# Mutational analysis of a nanobody designed against a Streptomyces NTF2 family protein

Target, a nuclear transport factor 2 (NTF2) family protein from an unclassified Streptomyces: MEEPNRSLIGAFWASYATGNLSALRDDVLAADAVWHMPGRHPLSGTYRGTAAICGFLRELGTHDFRAEVLFAGADDRHVVELHDCTSGDGDLAMTWVLVFRIEHGRIAGIRHYPADAHAADTYFRNR

Starting binder, a 113-residue nanobody: DVQLVESGGGLVQPGGSLRLSCAASESDLSNDWMAWYRQGPGEQRELVAVISSDGKPYYADSVKGRFTISRDNAKNMVYLLMSNLRPEDTAVYYCNRLLYRPWGQGTQVTVSS

This is the structural model for those sequences.
């Protein structure tokens, strides 16, 4: 179970990083997937369904984040990744955790856990 | 000490081809999703290609149709065949696991008339 779930997350990142949003919609995300970005900033909120999630990812992509995996773990229904992330301009740098929930071989939910939610709020409000 | 070593770069004319190689000295890469990144002068690092552990490739739009990523798990190698090279492909190219910071020195590709 862990290998298929790890492979699904690999496909997610490869599709996002290469800009292939149709692969995310068609092969990776559940149709009713939910993505939650916490905080009090313009990108914060809950994005329901593949169209909303792809719109969020397109907007997030304008910040040109780099992510490095520090740790990843998985069980039958979840993949948890600890990332070291930096924005393209270098103005936001922090670790955060992503928790992916997996159902029927698709990503059904994603939740961000930023190490410093205040810094994330400040960064996104000023962009 | 785990290190990935990139090789195969060089000076090439526009329209030319190069094949880059990525070797690991201590780690078996066969279960890893591997990526090639590049960083041009004054530019940020960008991902150009990914290959899954079972050989499925993904490409950035800027290189799709011109670059081919491949792997040989028996030799613990990952490759990037670059064809129809353009001046904008000039960069240092790095290999690592997907979403890992490049650790090697990279290999310089220069496309110049």

The site centres on a target helix bearing S7, G10, A11, W13, A14, A17 and T18, mostly small residues beside one large ring. The nanobody covers it with W33 (CDR1), L47 (framework), V50 and Y58 (CDR2), and L98 and L99 (CDR3). Numbering is sequential along each chain and follows no antibody scheme. Target residues are identified as such, and all others belong to the binder.

All structures and binding outcomes here are computed, not measured. Each step mutates the baseline, the best design up to that point.

## 1. N31D/W33Y

In CDR1, N31 has no stable target contact, while W33 lies against target S7, G10, A11 and A14. With N31D/W33Y, predicted binding improves, and the variant becomes the baseline.

Y33 keeps most of that packing and hydrogen-bonds to the target backbone at S7 and A11. Elsewhere, K56 gains a salt bridge to target D27. These gains plausibly outweigh placing D31 near the like-charged target E3, although neither mutation is tested alone.

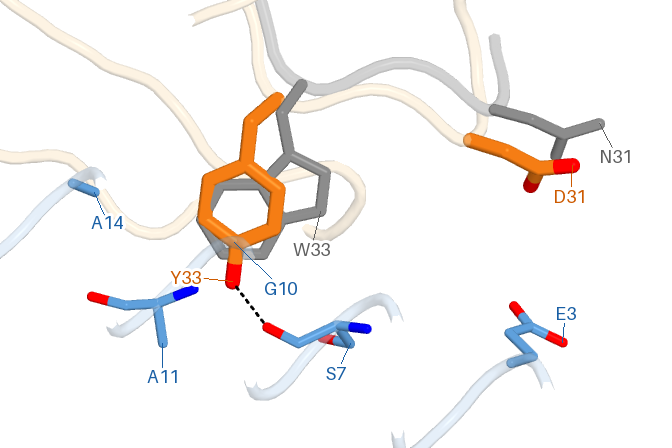
N31D/W33Y, with old side chains in gray, new ones in orange, and target E3, S7, G10, A11 and A14 in blue. Dashes in these pictures mark polar contacts in a single prediction; the text counts only contacts that most of the models share.

## 2. D32Y/Y33W

D32 only grazes target R6, and Y33 both packs against the helix and bonds to its backbone. In the model, D32Y/Y33W presumably makes the binder inferior to the baseline, which is retained.

Y32 finds no steady partner. W33 covers the helix again and hydrogen-bonds to target E2, but the backbone bonds and the K56 salt bridge disappear, which may explain the decline.

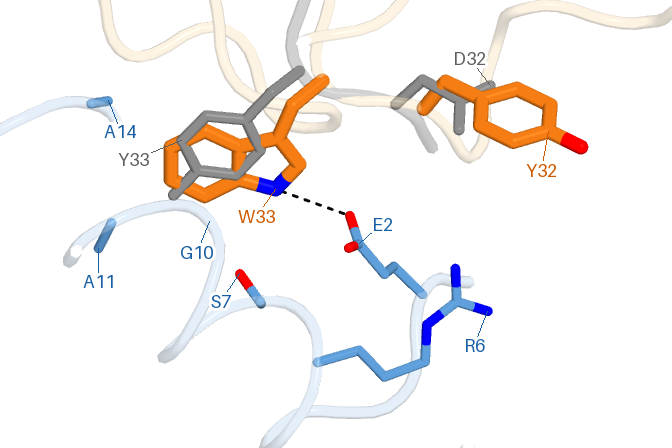
D32Y/Y33W with target E2, R6, S7, G10, A11 and A14.

## 3. Y33F/R101S

Y33 hydrogen-bonds to the helix backbone, while R101 in CDR3 rests against target E68 and forms a salt bridge with it. The Y33F/R101S variant may well bind more tightly than the baseline, by prediction, and both mutations are carried forward.

F33 contacts target S7, G10, A11 and A14, and S101 hardly reaches target E68. Losing polar bonds does not readily explain a gain, but it suggests that the ring at position 33 matters more than its hydroxyl.

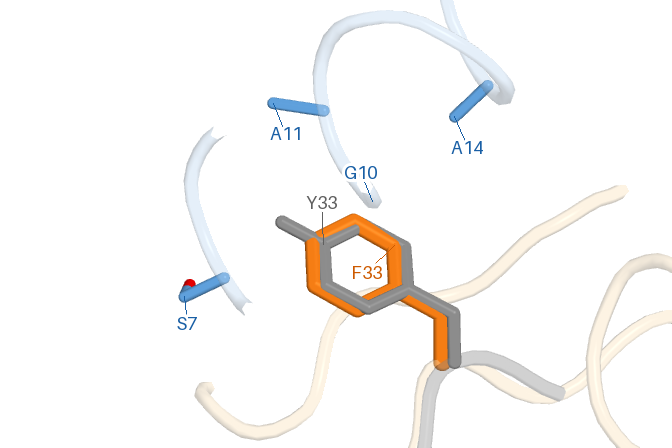
Y33F with target S7, G10, A11 and A14.

## 4. Y59N/Y100I

Y59 in CDR2 brushes target T18, and Y100 in CDR3 leans on target V69. Should Y59N/Y100I be adopted, the target is expected to be held more weakly, so the baseline stands.

N59 remains peripheral, and I100 only skims target E68 and V69. The shorter, branched isoleucine may reach this strand poorly, though an effect of Y59N cannot be excluded.

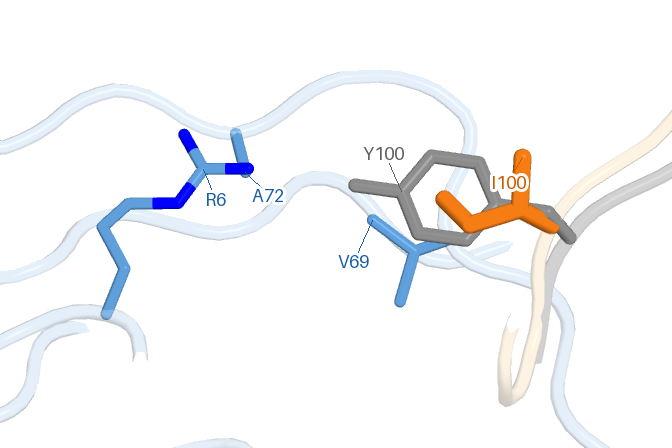
Y100I with target R6, V69 and A72.

## 5. V50L/Y100R

V50 sits against target A14, and Y100 against target V69. Per the model, V50L/Y100R probably lowers affinity sharply, and the pair is discarded.

No reliable binding pose emerges, so new contacts cannot be assigned. Leucine might crowd the close approach to the helix, but this step does not separate the two mutations.

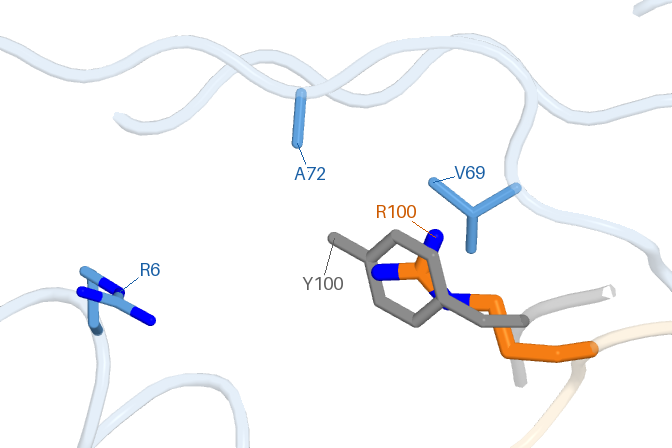
Y100R with target R6, V69 and A72.

## 6. Y58W/Y100R

In the baseline, Y58 covers target A14, S15 and T18, while Y100 touches target V69. With Y58W/Y100R, predicted binding weakens greatly, leaving the baseline unchanged.

W58 contacts target A11, A14 and T18 and hydrogen-bonds to target S15, and R100 still reaches target V69. However, F33 loses target A14, suggesting that the larger indole disturbs its neighbour's fit on the helix.

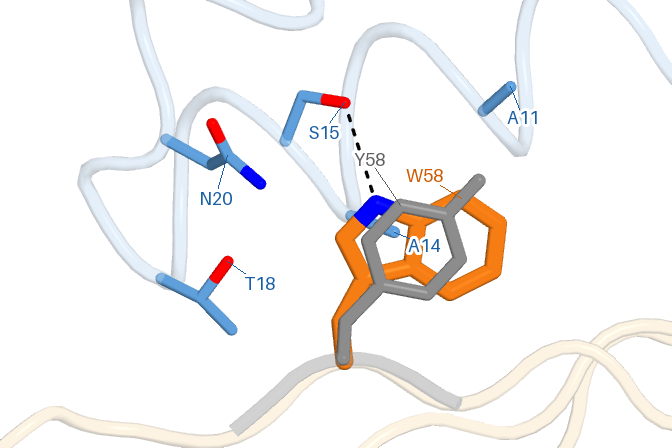
Y58W with target A11, A14, S15, T18 and N20.

## 7. L99H/Y100W

L99 packs against target W13 and V69 and shares a backbone hydrogen bond with the latter, which Y100 also touches. For modelled binding, L99H/Y100W presumably leaves the design far inferior to the baseline, and it is dropped.

H99 keeps the backbone bond and the contact with target W13 but no longer packs against target V69, although W100 does. The more polar histidine may be a poor substitute for leucine between two hydrophobic side chains.

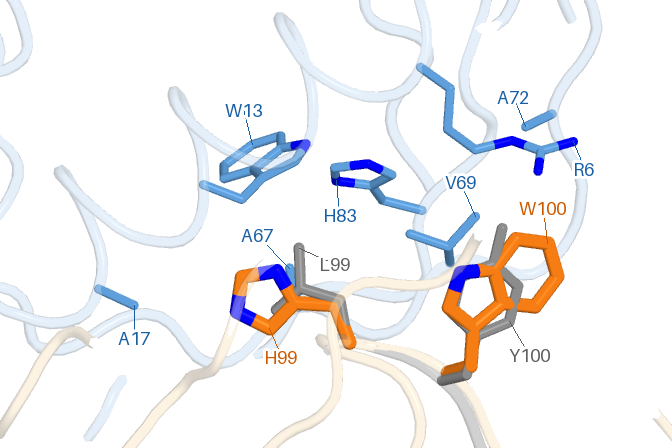
L99H/Y100W with target residues including W13, A67 and V69.

## 8. S53P/Y100R

S53 in CDR2 makes no lasting target contact, and Y100 rests on target V69. The S53P/Y100R variant may well bind more tightly, according to the computation, and becomes the baseline.

P53 also stays clear of the target, R100 preserves the contact with target V69, and framework Q44 gains a hydrogen bond to target R66. Proline may stiffen CDR2 in a useful shape, but neither mutation can be credited alone. Because R100 is acceptable here, V50L and Y58W are the likelier liabilities in steps 5 and 6.

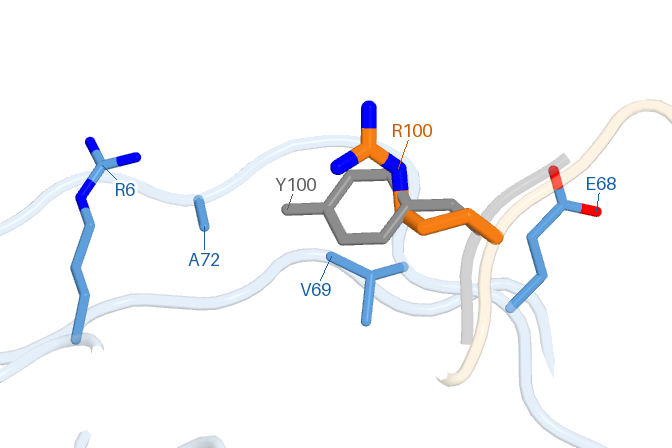
Y100R with target R6, E68, V69 and A72.

## 9. L99G/S101R

L99 spans target W13 and V69, and S101 now hydrogen-bonds to target E68. Should L99G/S101R be adopted, the modelled hold on the target would be weaker, so neither mutation is kept.

R101 forms salt bridges with target E68 and D84, and W103 gains a hydrogen bond to target E68. Yet G99 retains only its backbone bond to target V69, and L98 loses target W13 and A14. The added polar contacts apparently fail to repay the lost hydrophobic packing.

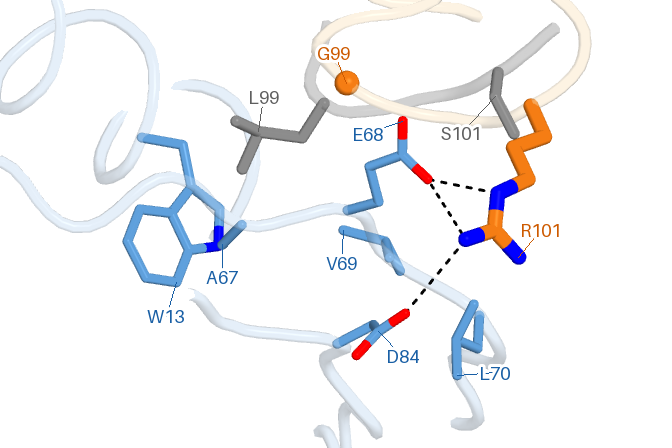
L99G/S101R with target W13, A67, E68, V69, L70 and D84.

## 10. Y58P/L98M

Y58 lies over target A14, S15 and T18, and L98 over target W13 and A14. Per the model, Y58P/L98M probably causes a large loss of affinity, and the baseline remains.

The variant cannot be placed on the target with confidence. Proline removes an aromatic surface and a backbone NH, while methionine is more flexible than leucine, so either could unsettle the fit.

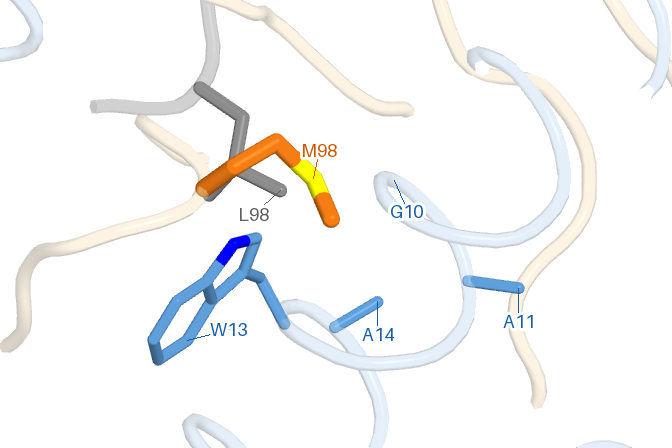
L98M with target G10, A11, W13 and A14.

## 11. F33E/V50Y

F33 covers target S7, G10, A11 and A14, the last shared with V50. With F33E/V50Y, computed binding falls steeply, and the pair is rejected.

The model settles on no dependable arrangement. Glutamate would bring a charge onto a largely nonpolar patch, and tyrosine may be too bulky for the space that valine fills.

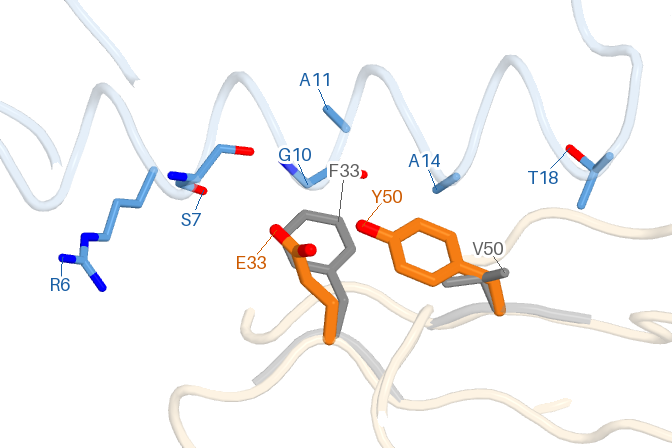
F33E/V50Y laid onto the baseline pose, with target residues including S7, G10, A11 and A14.

## 12. K56Q/L98P

K56 in CDR2 forms a salt bridge with target D27, and L98 contacts target W13 and A14. In predicted binding, K56Q/L98P presumably puts the variant far below the baseline, which is kept.

The nanobody docks differently, with Q56 against target E3 and S7, and P98 touching only target A14. Removal of the charge pair and distortion of CDR3 by proline are both plausible causes.

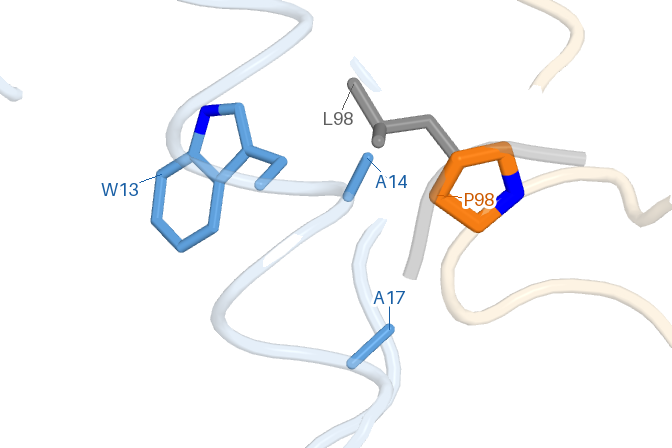
L98P, with the baseline laid onto the variant's pose, beside target W13, A14 and A17.

## 13. Y58W/S101A

Y58 contacts target A14, S15 and T18, while S101 hydrogen-bonds to target E68. By prediction, the Y58W/S101A variant may well bind far less tightly than the baseline, and it is set aside.

In an altered pose, W58 meets target G10, W13 and A14, and A101 has no persistent contact. As in step 6, tryptophan seems ill suited to the original arrangement, and losing the serine hydroxyl may add to the cost.

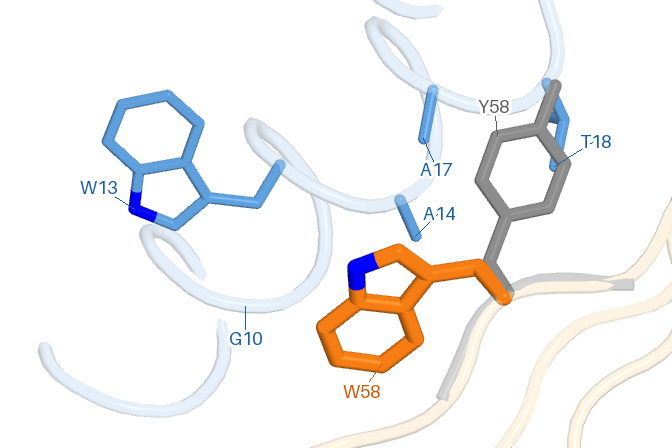
Y58W, with the baseline laid onto the variant's pose, beside target G10, W13, A14, A17 and T18.

## 14. Y58W/S101R

The same two residues change, Y58 on the helix and S101 beside target E68. Should Y58W/S101R be adopted, the target is predicted to be held more weakly, so the baseline continues.

The pose shifts again, placing W58 on target G10, W13 and A14, with R101 just reaching target E3. The loss is milder than with alanine, for reasons the contacts leave unclear. Every Y58W variant fares worse, which implicates tryptophan without isolating it.

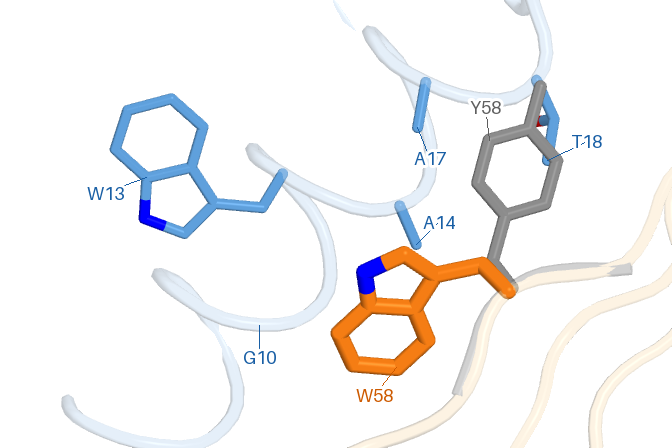
Y58W near target G10, W13, A14, A17 and T18, with the baseline superposed on the variant's pose.

## 15. Y58F/L99P

Y58 rests on the helix, while L99 touches target W13 and V69 and pairs with the latter's backbone. Per the model, Y58F/L99P probably reduces affinity severely, and it is not retained.

No trustworthy pose is obtained. Proline lacks an amide hydrogen and restricts the main chain, so it could disrupt the backbone pairing. The cost of removing the Y58 hydroxyl remains unknown.

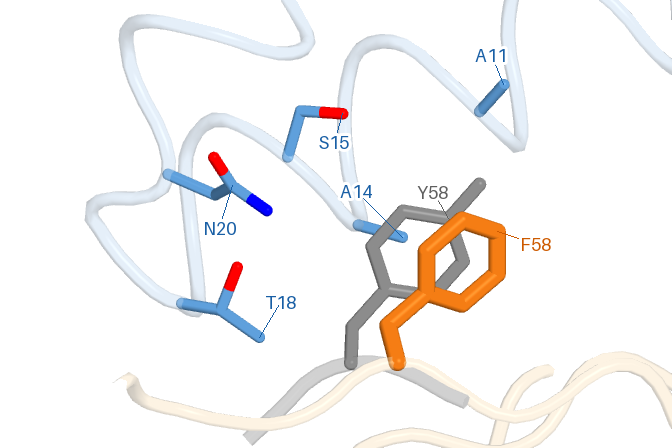
Y58F with target A11, A14, S15, T18 and N20.

## 16. L99S/R100F

L99 and R100 both pack against target V69, and L99 also meets target W13. With L99S/R100F, modelled binding weakens markedly, and the baseline stays.

S99 makes only glancing contact with target V69, without the backbone bond, and F100 has no stable partner. Since other aromatics at position 100 do reach target V69, the small, polar serine is the likelier reason that this part of CDR3 disengages.

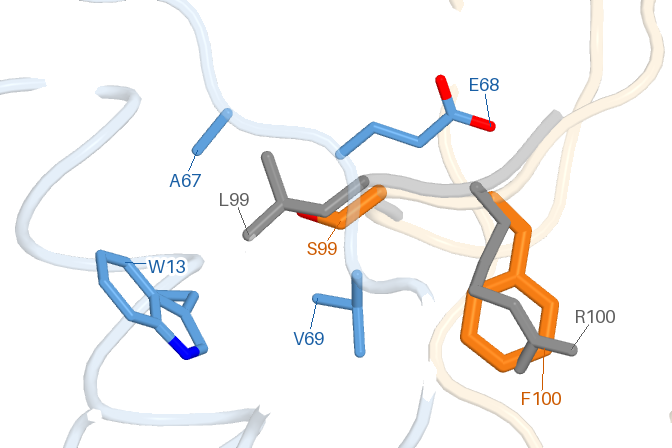
L99S/R100F with target W13, A67, E68 and V69.

## 17. V50I/L98Q

V50 and L98 converge on target A14, with L98 also against target W13. As computed, V50I/L98Q presumably yields a much poorer binder than the baseline, and it is discarded.

The binding geometry is uncertain. Glutamine would put an amide into a hydrophobic contact, and isoleucine, like the other replacements for V50, adds bulk where room may be scarce.

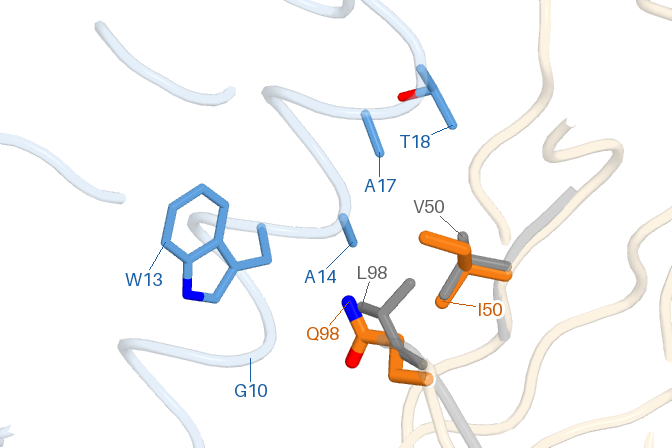
V50I/L98Q with target G10, W13, A14, A17 and T18.

## 18. K56R/Y58H

K56 pairs with target D27, and Y58 covers target A14, S15 and T18. The K56R/Y58H variant may well bind much less tightly, according to the model, and is not adopted.

Without a credible pose, contacts offer no explanation. Arginine keeps the charge but changes its geometry, and histidine presents a smaller, more polar ring, so either may contribute.

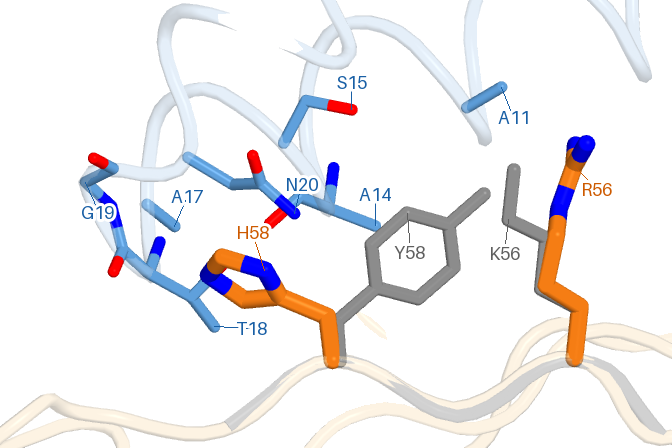
K56R/Y58H laid onto the baseline pose, with target residues including A14, S15 and T18.

## Final design and target preferences

The best design is that of step 8, which carries N31D/W33F/S53P/Y100R/R101S relative to the start. It is predicted to bind far better than the starting nanobody, and its interface is modelled with confidence.

Final sequence: DVQLVESGGGLVQPGGSLRLSCAASESDLSDDFMAWYRQGPGEQRELVAVISPDGKPYYADSVKGRFTISRDNAKNMVYLLMSNLRPEDTAVYYCNRLLRSPWGQGTQVTVSS

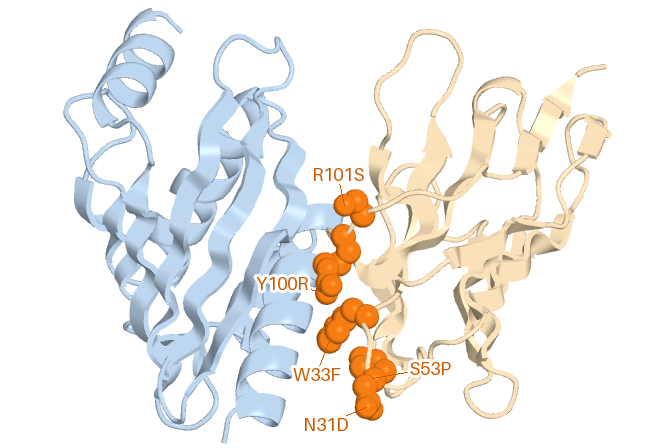
The whole final complex, with the target in pale blue, the binder in pale orange, and side chains that differ from the start as orange spheres.

The predictions favor a closely fitted, mostly hydrophobic surface over the target helix. Phenylalanine at position 33 covers the small side chains, V50, Y58 and L98 join it around target A14, and L47 meets target A17 and T18. Leucine at 99 links target W13 to target V69 and bonds to the strand backbone, while a long side chain at 100, here arginine, also reaches target V69. Polar contacts complete the interface: K56 with target D27, S101 with target E68, and Q44 with target R66 and the backbone of target G88.

Because the mutations come in pairs, preferences at single positions are inferences. With that limit, the predictions disfavor a negative charge at 33, anything larger than valine at 50, and replacement of K56 or Y58. They also argue against giving up either leucine at 98 and 99, particularly for polar residues or proline, and against trading that packing for extra salt bridges.